# Designing a nanobody against RuvC

The target is the crossover junction endodeoxyribonuclease RuvC from Pseudomonadota.

Target sequence: MTIVFGIDPGSVYTGFGVIKRHGQMFAHVDSGRICAGRAGVDFSGRLSNIYDDLSALLQQYRPDYIAIERVFSQVNVASALKLGQARGVALLACEQYRSGLVSEYSPRAVKKSVTGYGGAEKAQVQFMVKQLLKLDCVLSEDAADALALAIFCASTVRTQHVKKESV

Starting nanobody (numbered sequentially, without an antibody scheme): QVQLVESGGGLVQAGGSLRLSCAASGFTDEFYREYWYRQAPGKEREWVAAIAYYNGKARYADSVKGRFTISRDNAKNTVYLQMNSLKPEDTAVYYCNVRPGYERDGTPDYWGQGTQVTVSA

This is the structural model for those sequences.
């Protein structure tokens, strides 16, 4: 039985999704989104909240694999910097939990794996994630993206092999 | 099922101190944060302080740093706001708020009814 933790970084919302893999079956364990900027916290406080909350979740669920979204080039430099900083904090939390567990995946590959189409809309991803995990609840886009990362990672990694793609 | 009961508000002269309490019941999840907010007449509700249950880390709004201290008594399931060096601009209704450290589908915020703090010049 394998626990996989997916992370969809963001400076305002960071999504997470936790699943169990048993053979070819996936089961939902938990999912949600961290609201780093709530209550008027400045940007450095947002980063600290992301780190603290991810660290607590990692300690609670003790995953065997961690999946994070690979960042593509963006047109808006300011937004790219904030996302990069939030993503860096998330990676730090993962490394402090346990070295060597993180795999990075492109959004297109994850969407294609889950929906059959790399250009899938958010609603299509949400629908397929809920079908694959047998969920009937409302699922935020951030949580759905994080769960999709976890599903893709779980379907890709073998029990005896750790697949890691360096920056 | 979650209940929050605030107490400790009142009238105090500028430079004085008050200690607010928020007693929580019905909450069994360890992964949550406790907050103090305040709302002055004619203003929007604003955040004052927060404390995370799972690590005890506290944070403060700039306007209260160095004057206010948030703390938690786990045995009593009570959070405190120690307010020192009070100013007339601290006059407000103070609210206790509890929420999970992350948002799940349909997870509600829990609020107390508020306690009035009045600081006279």
């Amino acid at each position: 039985m394998t626990i996989v933790f997916g992370i969809d970084p963001g400076s305002v919302y960071t999504g997470f999704g936790v699943i169990k893999r048993h053979g070819q079956m996936f089961a939902h364990v938990d999912s949600g989104r961290i609201c780093a900027g709530r209550a008027g916290v400045d940007f450095s406080g947002r980063l600290s909240n992301i780190y603290d909350d991810l660290s607590a979740l990692l300690q609670q669920y003790r995953p065997d694999y961690i999946a994070i979204e690979r960042v593509f080039s963006q047109v808006n430099v300011a937004s790219a910097l904030k996302l990069g900083q939030a993503r860096g904090v998330a990676l730090l939390a993962c490394e402090q939990y346990r070295s060597g567990l993180v795999s990075e995946y492109s959004p297109r590959a994850v969407k294609k794996s889950v929906t059959g189409y790399g250009g899938a809309e958010k609603a299509q991803v949400q629908f397929m994630v809920k079908q694959l995990l047998k969920l009937d609840c409302v699922l935020s886009e951030d949580a759905a993206d994080a769960l999709a990362l976890a599903i893709f990672c779980a379907s890709t990694v073998r029990t005896q092999h750790v697949k890691k793609e360096s920056v | 099922q979650v209940q929050l009961v605030e107490s400790g508000g009142g009238l105090v002269q500028a430079g004085g101190s008050l200690r607010l309490s928020c007693a929580a019941s019905g909450f069994t999840d360890e992964f949550y944060r406790e907050y103090w907010y305040r709302q002055a007449p004619g203003k929007e509700r604003e955040w004052v302080a927060a404390i995370a249950y799972y690590n005890g880390k506290a944070r403060y709004a700039d306007s209260v740093k160095g004057r206010f201290t948030i703390s938690r008594d786990n045995a009593k399931n009570t959070v405190y706001l120690q307010m020192n060096s009070l100013k007339p601009e601290d006059t407000a209704v103070y609210y206790c708020n509890v929420r999970p450290g992350y948002e799940r589908d349909g997870t509600p915020d829990y609020w107390g009814q508020g306690t009035q703090v009045t600081v006279s010049a």

Every structure and outcome here is a computed prediction, and none has been measured.

## Design 1

Q: In the starting binder, CDR2's Tyr54 lies against target Asp52 and Ala56 and hydrogen-bonds to Asp53. CDR3's Arg104 forms a salt bridge with target Asp30. Does Tyr54Met with Arg104Ser improve binding?

A: No, predicted binding is worse, so the start remains the running best. No reliable pose emerges, but removing polar partners for the target's aspartates may be the cost.

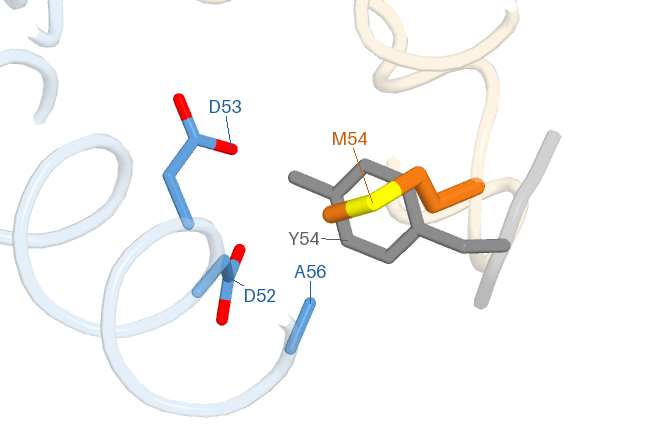
Tyr54Met near target Asp52, Asp53 and Ala56, with the old side chain gray, the new one orange and target residues blue. Only one of the repeated predictions is pictured each time, with dashes for its possible hydrogen bonds; the text counts only contacts that most of the models share.

## Design 2

Q: Binder Arg104 pairs with target Asp30, while neighboring Asp105 rests against target Cys137 and Val138. Does Arg104Lys with Asp105Ser improve, impair or maintain binding?

A: It likely maintains predicted binding, and the running best stays. Lysine keeps the salt bridge and serine still touches Val138, suggesting that either positive side chain can serve at 104.

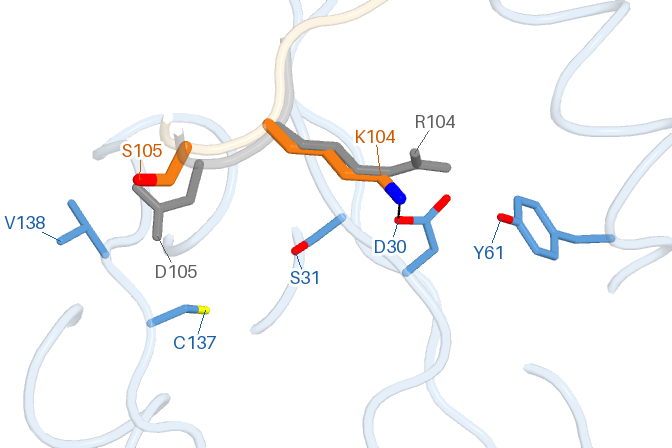
Arg104Lys and Asp105Ser near target Asp30, Cys137 and Val138.

## Design 3

Q: Binder Tyr54 contacts target Asp52, Asp53 and Ala56, and CDR2's Arg59 hydrogen-bonds to target Ser48. Is Tyr54Trp with Arg59Leu worth synthesizing for tighter binding?

A: No, it is predicted to bind worse and is dropped. Its placement is uncertain, though leucine's side chain cannot hydrogen-bond and tryptophan may fit poorly.

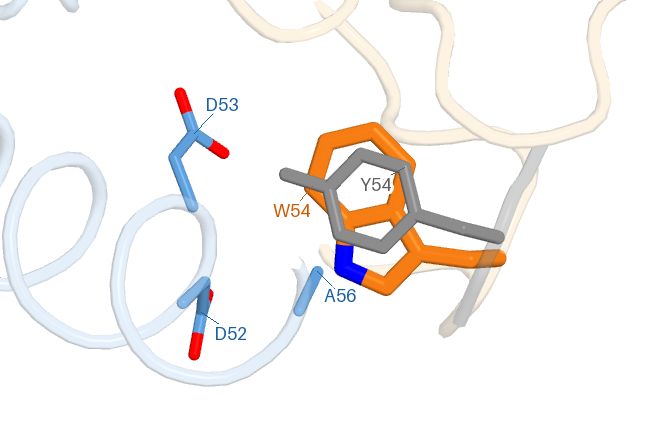
Tyr54Trp near target Asp52, Asp53 and Ala56.

## Design 4

Q: Binder Arg104 meets target Asp30, and Asp105 meets target Cys137 and Val138. Would binding be better or worse after Arg104Ser with Asp105Gly?

A: Worse, by prediction, so neither is kept. There is no dependable pose to inspect. Serine gives up the positive charge, and glycine may loosen the loop.

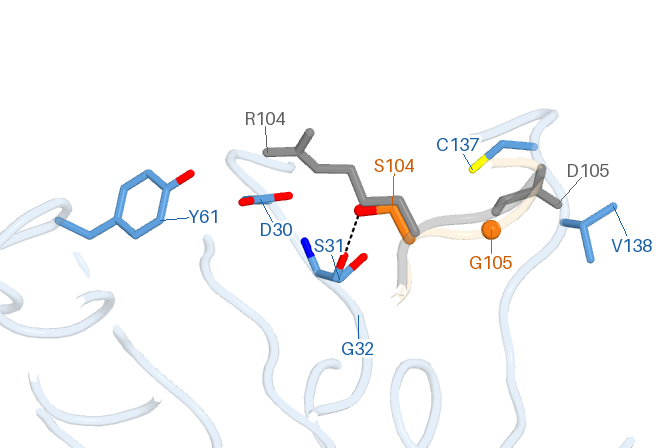
Arg104Ser and Asp105Gly near target Asp30, Cys137 and Val138.

## Design 5

Q: At those same binder positions, facing target Asp30, Cys137 and Val138, what is the expected effect of Arg104Gln with Asp105Gly?

A: It is expected to diminish binding and is dropped, again without a trustworthy pose. Glutamine is longer than serine but also uncharged. Charge may matter here, although both designs share the glycine.

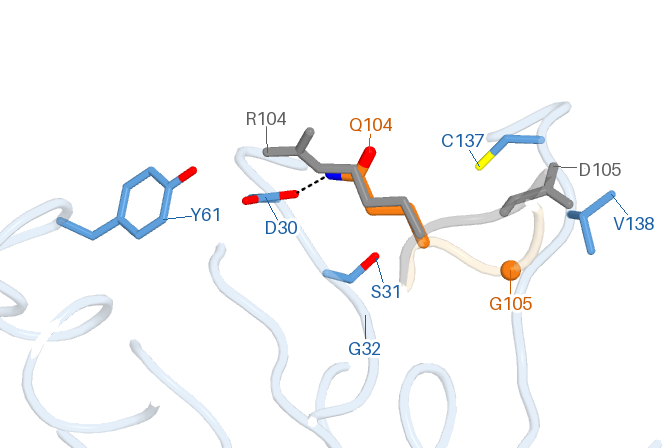
Arg104Gln and Asp105Gly near target Asp30, Cys137 and Val138.

## Design 6

Q: Binder Phe31, in CDR1, lies against Asp53, Ala56 and Leu57 on a target helix. CDR3's Gly101 only grazes target Asp53. Which binds more strongly, Phe31Leu with Gly101Ile or the running best?

A: The variant is predicted to be far stronger and becomes the running best. Leu31 meets target Gln60, while Ile101 sits against Asp53. Binder Tyr54 also nestles against Asp53 and hydrogen-bonds to its backbone. Isoleucine may fill space that glycine left empty, but neither mutation is tested alone.

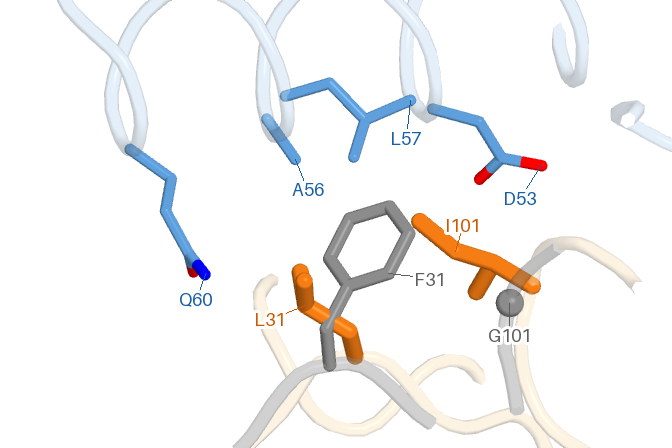
Phe31Leu and Gly101Ile near target Asp53, Ala56, Leu57 and Gln60.

## Design 7

Q: Binder Tyr54 contacts target Asp52, Asp53 and Ala56. CDR3's Tyr102 covers target Phe16, Ile34 and Leu57 and hydrogen-bonds to Asp30. Does Tyr54Lys with Tyr102Gly improve binding?

A: No, predicted binding is far worse, and both are discarded. Lys54 finds no lasting partner, and Gly102 only brushes the target. Losing the ring probably uncovers a hydrophobic patch, while nearby aspartates apparently do not guarantee lysine a salt bridge.

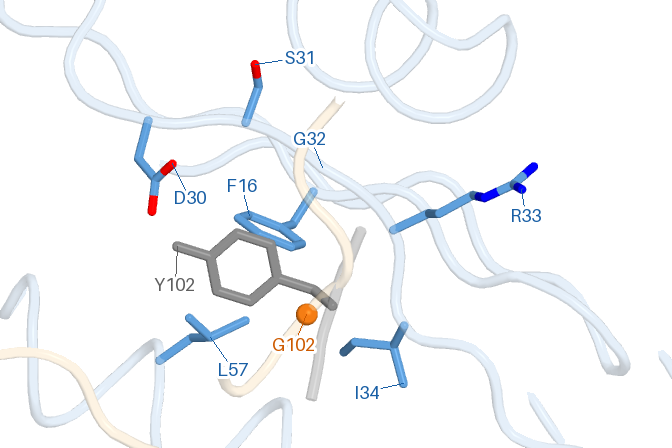
Tyr102Gly near target Phe16, Asp30, Ile34 and Leu57.

## Design 8

Q: Binder Arg33, in CDR1, hydrogen-bonds to target Asn49 and forms a salt bridge with Asp53, which binder Ile101 also touches. Does Arg33Lys with Ile101Met improve, impair or maintain binding?

A: It likely impairs predicted binding and is dropped. Lys33 keeps the salt bridge but loses Asn49, and binder Tyr54 loses its bond to the Asp53 backbone. Met101 additionally reaches target Ala56 and Leu57. Arginine's broad, branched tip may link neighboring polar groups better than lysine's amine.

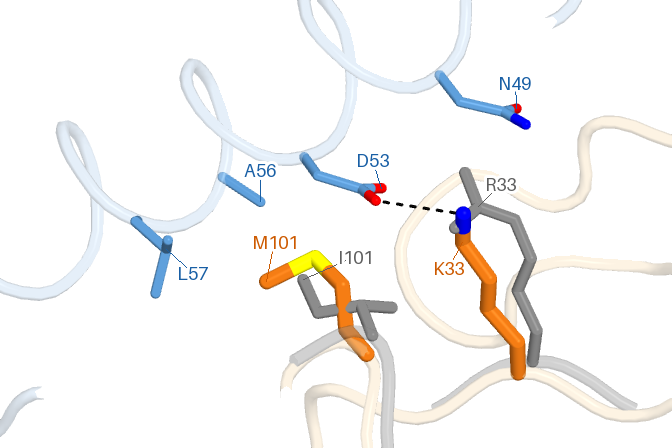
Arg33Lys and Ile101Met near target Asn49, Asp53, Ala56 and Leu57.

## Design 9

Q: Binder Arg33 holds target Asn49 and Asp53, and CDR1's Tyr35 rests against Ala39 in a target loop. Is Arg33Pro with Tyr35Leu worth synthesizing?

A: No, it is predicted to bind far worse and is set aside. No convincing pose emerges. Proline removes the charge and could distort the binder's backbone.

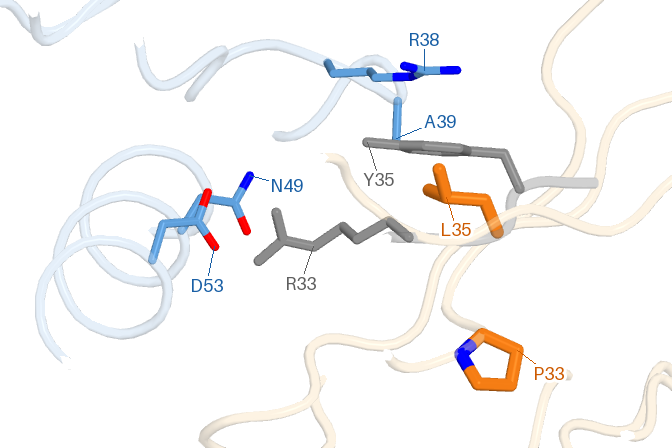
Arg33Pro and Tyr35Leu near target Arg38, Ala39, Asn49 and Asp53.

## Design 10

Q: With binder Arg33 still holding target Asn49 and Asp53, and Tyr35 against target Ala39, would binding be better or worse after Arg33His with Tyr35Leu?

A: Far worse, by prediction, so the running best stands. His33 offers only a hydrogen bond to Asp53, and Leu35 has no stable contact. Shorter and mostly neutral, histidine probably cannot replace arginine, though the shared leucine may also hurt.

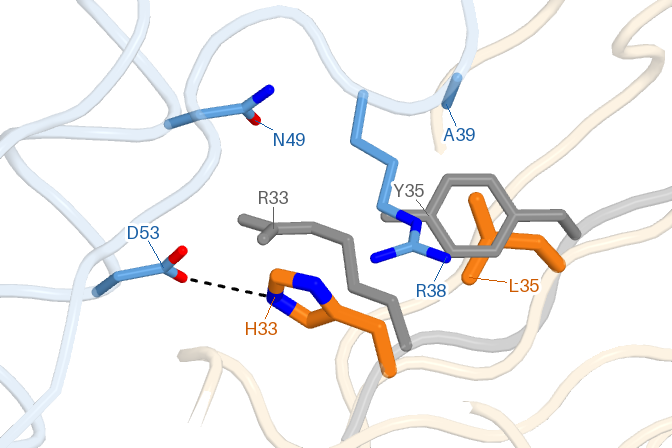
Arg33His and Tyr35Leu near target Arg38, Ala39, Asn49 and Asp53.

## Design 11

Q: Binder Tyr35 touches target Ala39, and CDR3's Arg99 lies against target Arg38 despite their like charges. What is the expected effect of Tyr35Trp with Arg99Lys?

A: It is expected to diminish binding and is dropped. Trp35 meets target Arg38 and Val41, and Lys99 retains the like-charge contact. Binder Tyr37 gains a hydrogen bond to Arg38, but binder Glu103 loses its salt bridge there and framework Trp47 leaves Ala39. The larger ring may disturb this loop's fit.

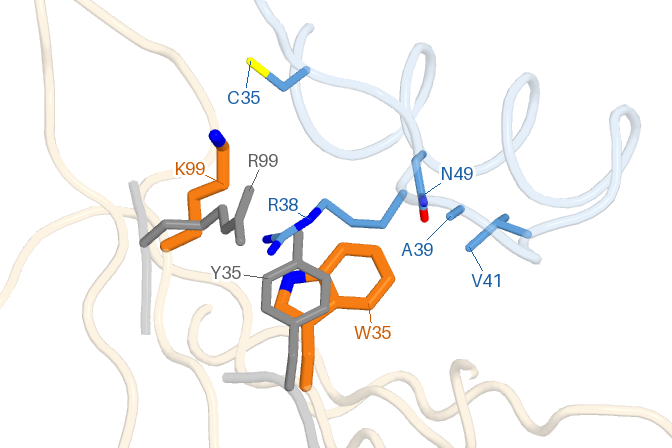
Tyr35Trp and Arg99Lys near target Arg38, Ala39 and Val41.

## Design 12

Q: Binder Lys57, in CDR2, hydrogen-bonds to target Ser48 and pairs with Asp52, while Ile101 touches target Asp53. Which binds more strongly, Lys57Asp with Ile101Glu or the running best?

A: The running best, by a wide predicted margin, so it stays. The variant has no reliable pose. Both mutations put negative charge where target aspartates lie, making repulsion plausible.

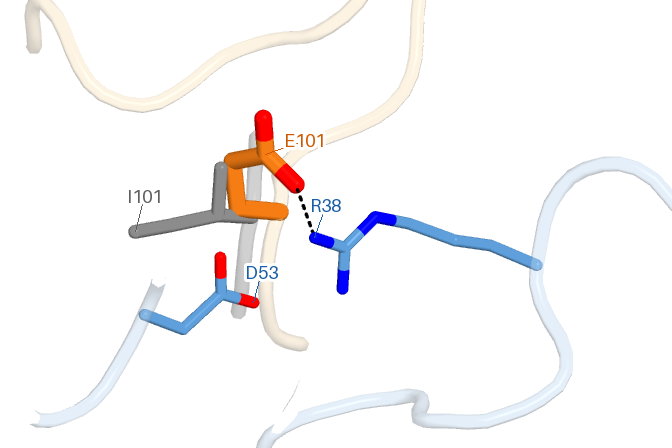
Ile101Glu near target Arg38 and Asp53.

## Design 13

Q: Binder Tyr35 and Arg99 contact target Ala39 and Arg38, respectively. Does Tyr35Gln with Arg99Lys improve binding?

A: No, predicted binding is far worse, and neither is kept. Gln35 makes no lasting contact and Lys99 scarcely reaches Arg38. Binder Arg33 and Lys57 lose their hydrogen bonds to target Asn49 and Ser48. Design 11 shares Lys99 and suffers less, suggesting that glutamine supports this region less well than tryptophan.

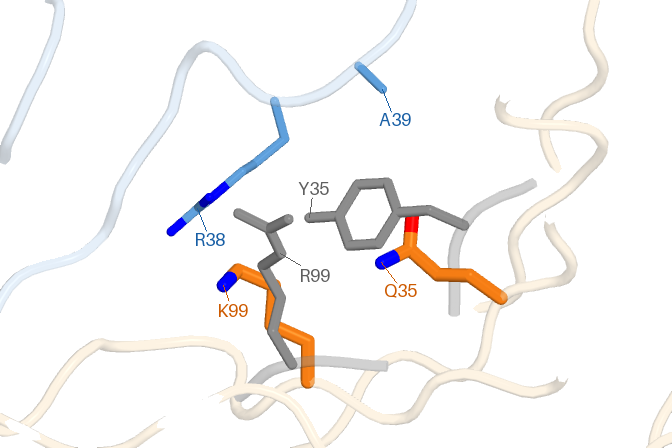
Tyr35Gln and Arg99Lys near target Arg38 and Ala39.

## Design 14

Q: Neither binder Ala52, in CDR2, nor Pro108, in CDR3, consistently touches the target. Does Ala52Leu with Pro108Leu improve, impair or maintain binding?

A: It likely improves predicted binding and becomes the running best. Binder Leu52 reaches target Asp52, while Leu108 stays out of contact. Binder Leu31 adds target Ala56 and Leu57, and Tyr54 gains Ser55 while losing Asp52 and its hydrogen bonds to Asp53. Closer packing may explain the gain, but an indirect effect of Leu108 remains possible.

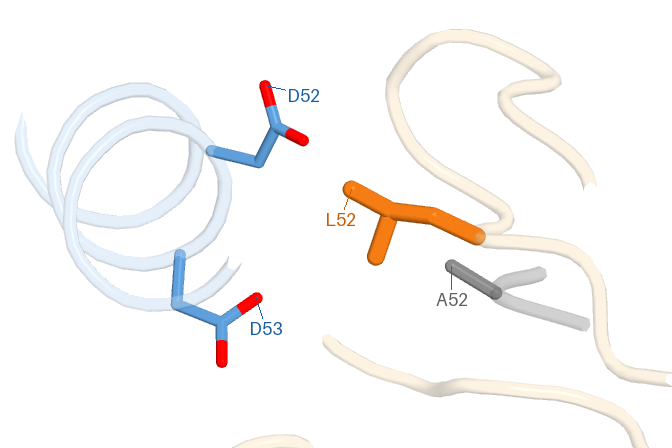
Ala52Leu near target Asp52 and Asp53.

## Design 15

Q: Binder Leu31 now lies against target Ala56, Leu57 and Gln60. Binder Asp105 touches target Cys137 and Val138, hydrogen-bonding to the latter's backbone. Is Leu31Glu with Asp105Gln worth synthesizing?

A: No, it is predicted to bind far worse and is dropped. Glu31 retains only Ala56, and Gln105 keeps the hydrogen bond but loses its packing. A carboxylate probably suits this partly hydrophobic helix face poorly.

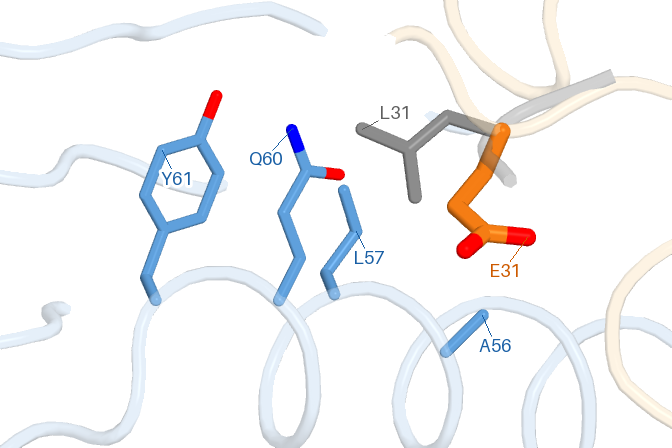
Leu31Glu near target Ala56, Leu57 and Gln60.

## Design 16

Q: Binder Arg33 bonds to target Asn49 and Asp53, while Tyr35 now only skims target Arg38 and Ala39. Would binding be better or worse after Arg33Lys with Tyr35Phe?

A: Far worse, by prediction, so both are discarded. Lys33 keeps Asp53 but loses Asn49 and approaches the like charge of Arg38, which Phe35 now contacts. As in design 11, binder Glu103 loses its salt bridge to Arg38 and Trp47 leaves Ala39. Even conservative mutations may upset this network.

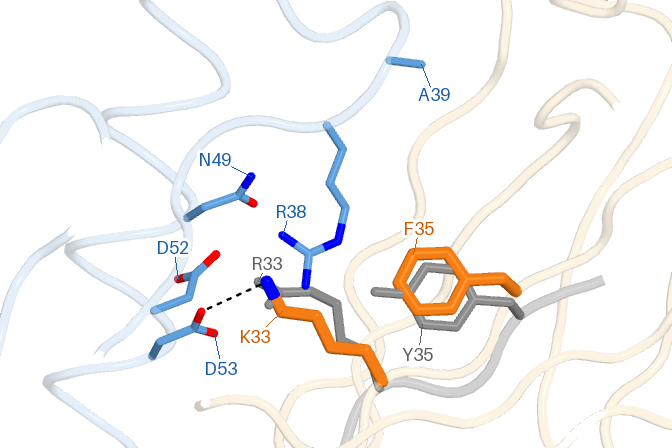
Arg33Lys and Tyr35Phe near target Arg38, Ala39, Asn49 and Asp53.

## Design 17

Q: Binder Glu103, in CDR3, forms salt bridges with target Arg33 and Arg38 and bonds backbone to backbone with that Arg33. Binder Asp105 holds target Cys137 and Val138. What is the expected effect of Glu103Tyr with Asp105Val?

A: It is expected to diminish binding and is dropped. Tyr103 keeps the backbone bond and touches target Cys35, but the salt bridges vanish. Val105 touches only Val138, without a hydrogen bond. The new packing probably cannot repay the lost polar interactions.

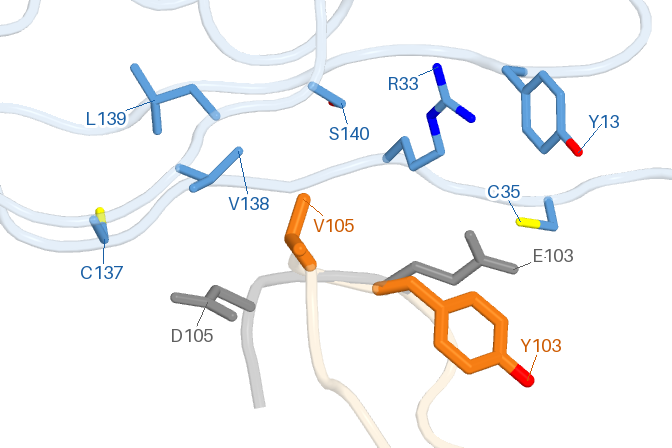
Glu103Tyr and Asp105Val near target Arg33, Cys35, Cys137 and Val138.

## The overall best

Design 14 carries Phe31Leu, Ala52Leu, Gly101Ile and Pro108Leu. It has a confidently modelled interface and is predicted to bind far better than the start.

Final sequence: QVQLVESGGGLVQAGGSLRLSCAASGFTDELYREYWYRQAPGKEREWVAAILYYNGKARYADSVKGRFTISRDNAKNTVYLQMNSLKPEDTAVYYCNVRPIYERDGTLDYWGQGTQVTVSA

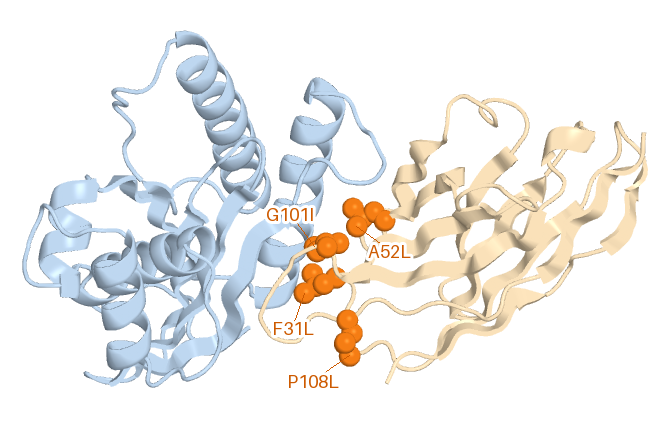
The final complex, with the target pale blue, the binder pale orange and the mutated side chains as orange spheres.

## What this target wants

Because mutations come in pairs, individual preferences are inferences. Along the target helix from Ser48 to Gln60, the predictions favor aliphatic side chains at binder positions 31, 52 and 101, alongside Tyr54. They also favor binder Arg33 for target Asn49 and Asp53, Lys57 for target Asp52, and Arg59 for target Ser48.

On the target's strands, they favor binder Tyr102 over the hydrophobic patch, Glu103 for target Arg33 and Arg38, and arginine or lysine at 104 for target Asp30. Binder Asp105 contacts the target's Cys137–Val138 loop, with serine tolerated alongside Lys104.

The predictions argue against acidic side chains at binder positions 31, 57 and 101, neutral ones at 103 and 104, and glycine at 102 or 105. They also favor keeping binder Arg33 and Tyr35, since every design replacing either fares worse.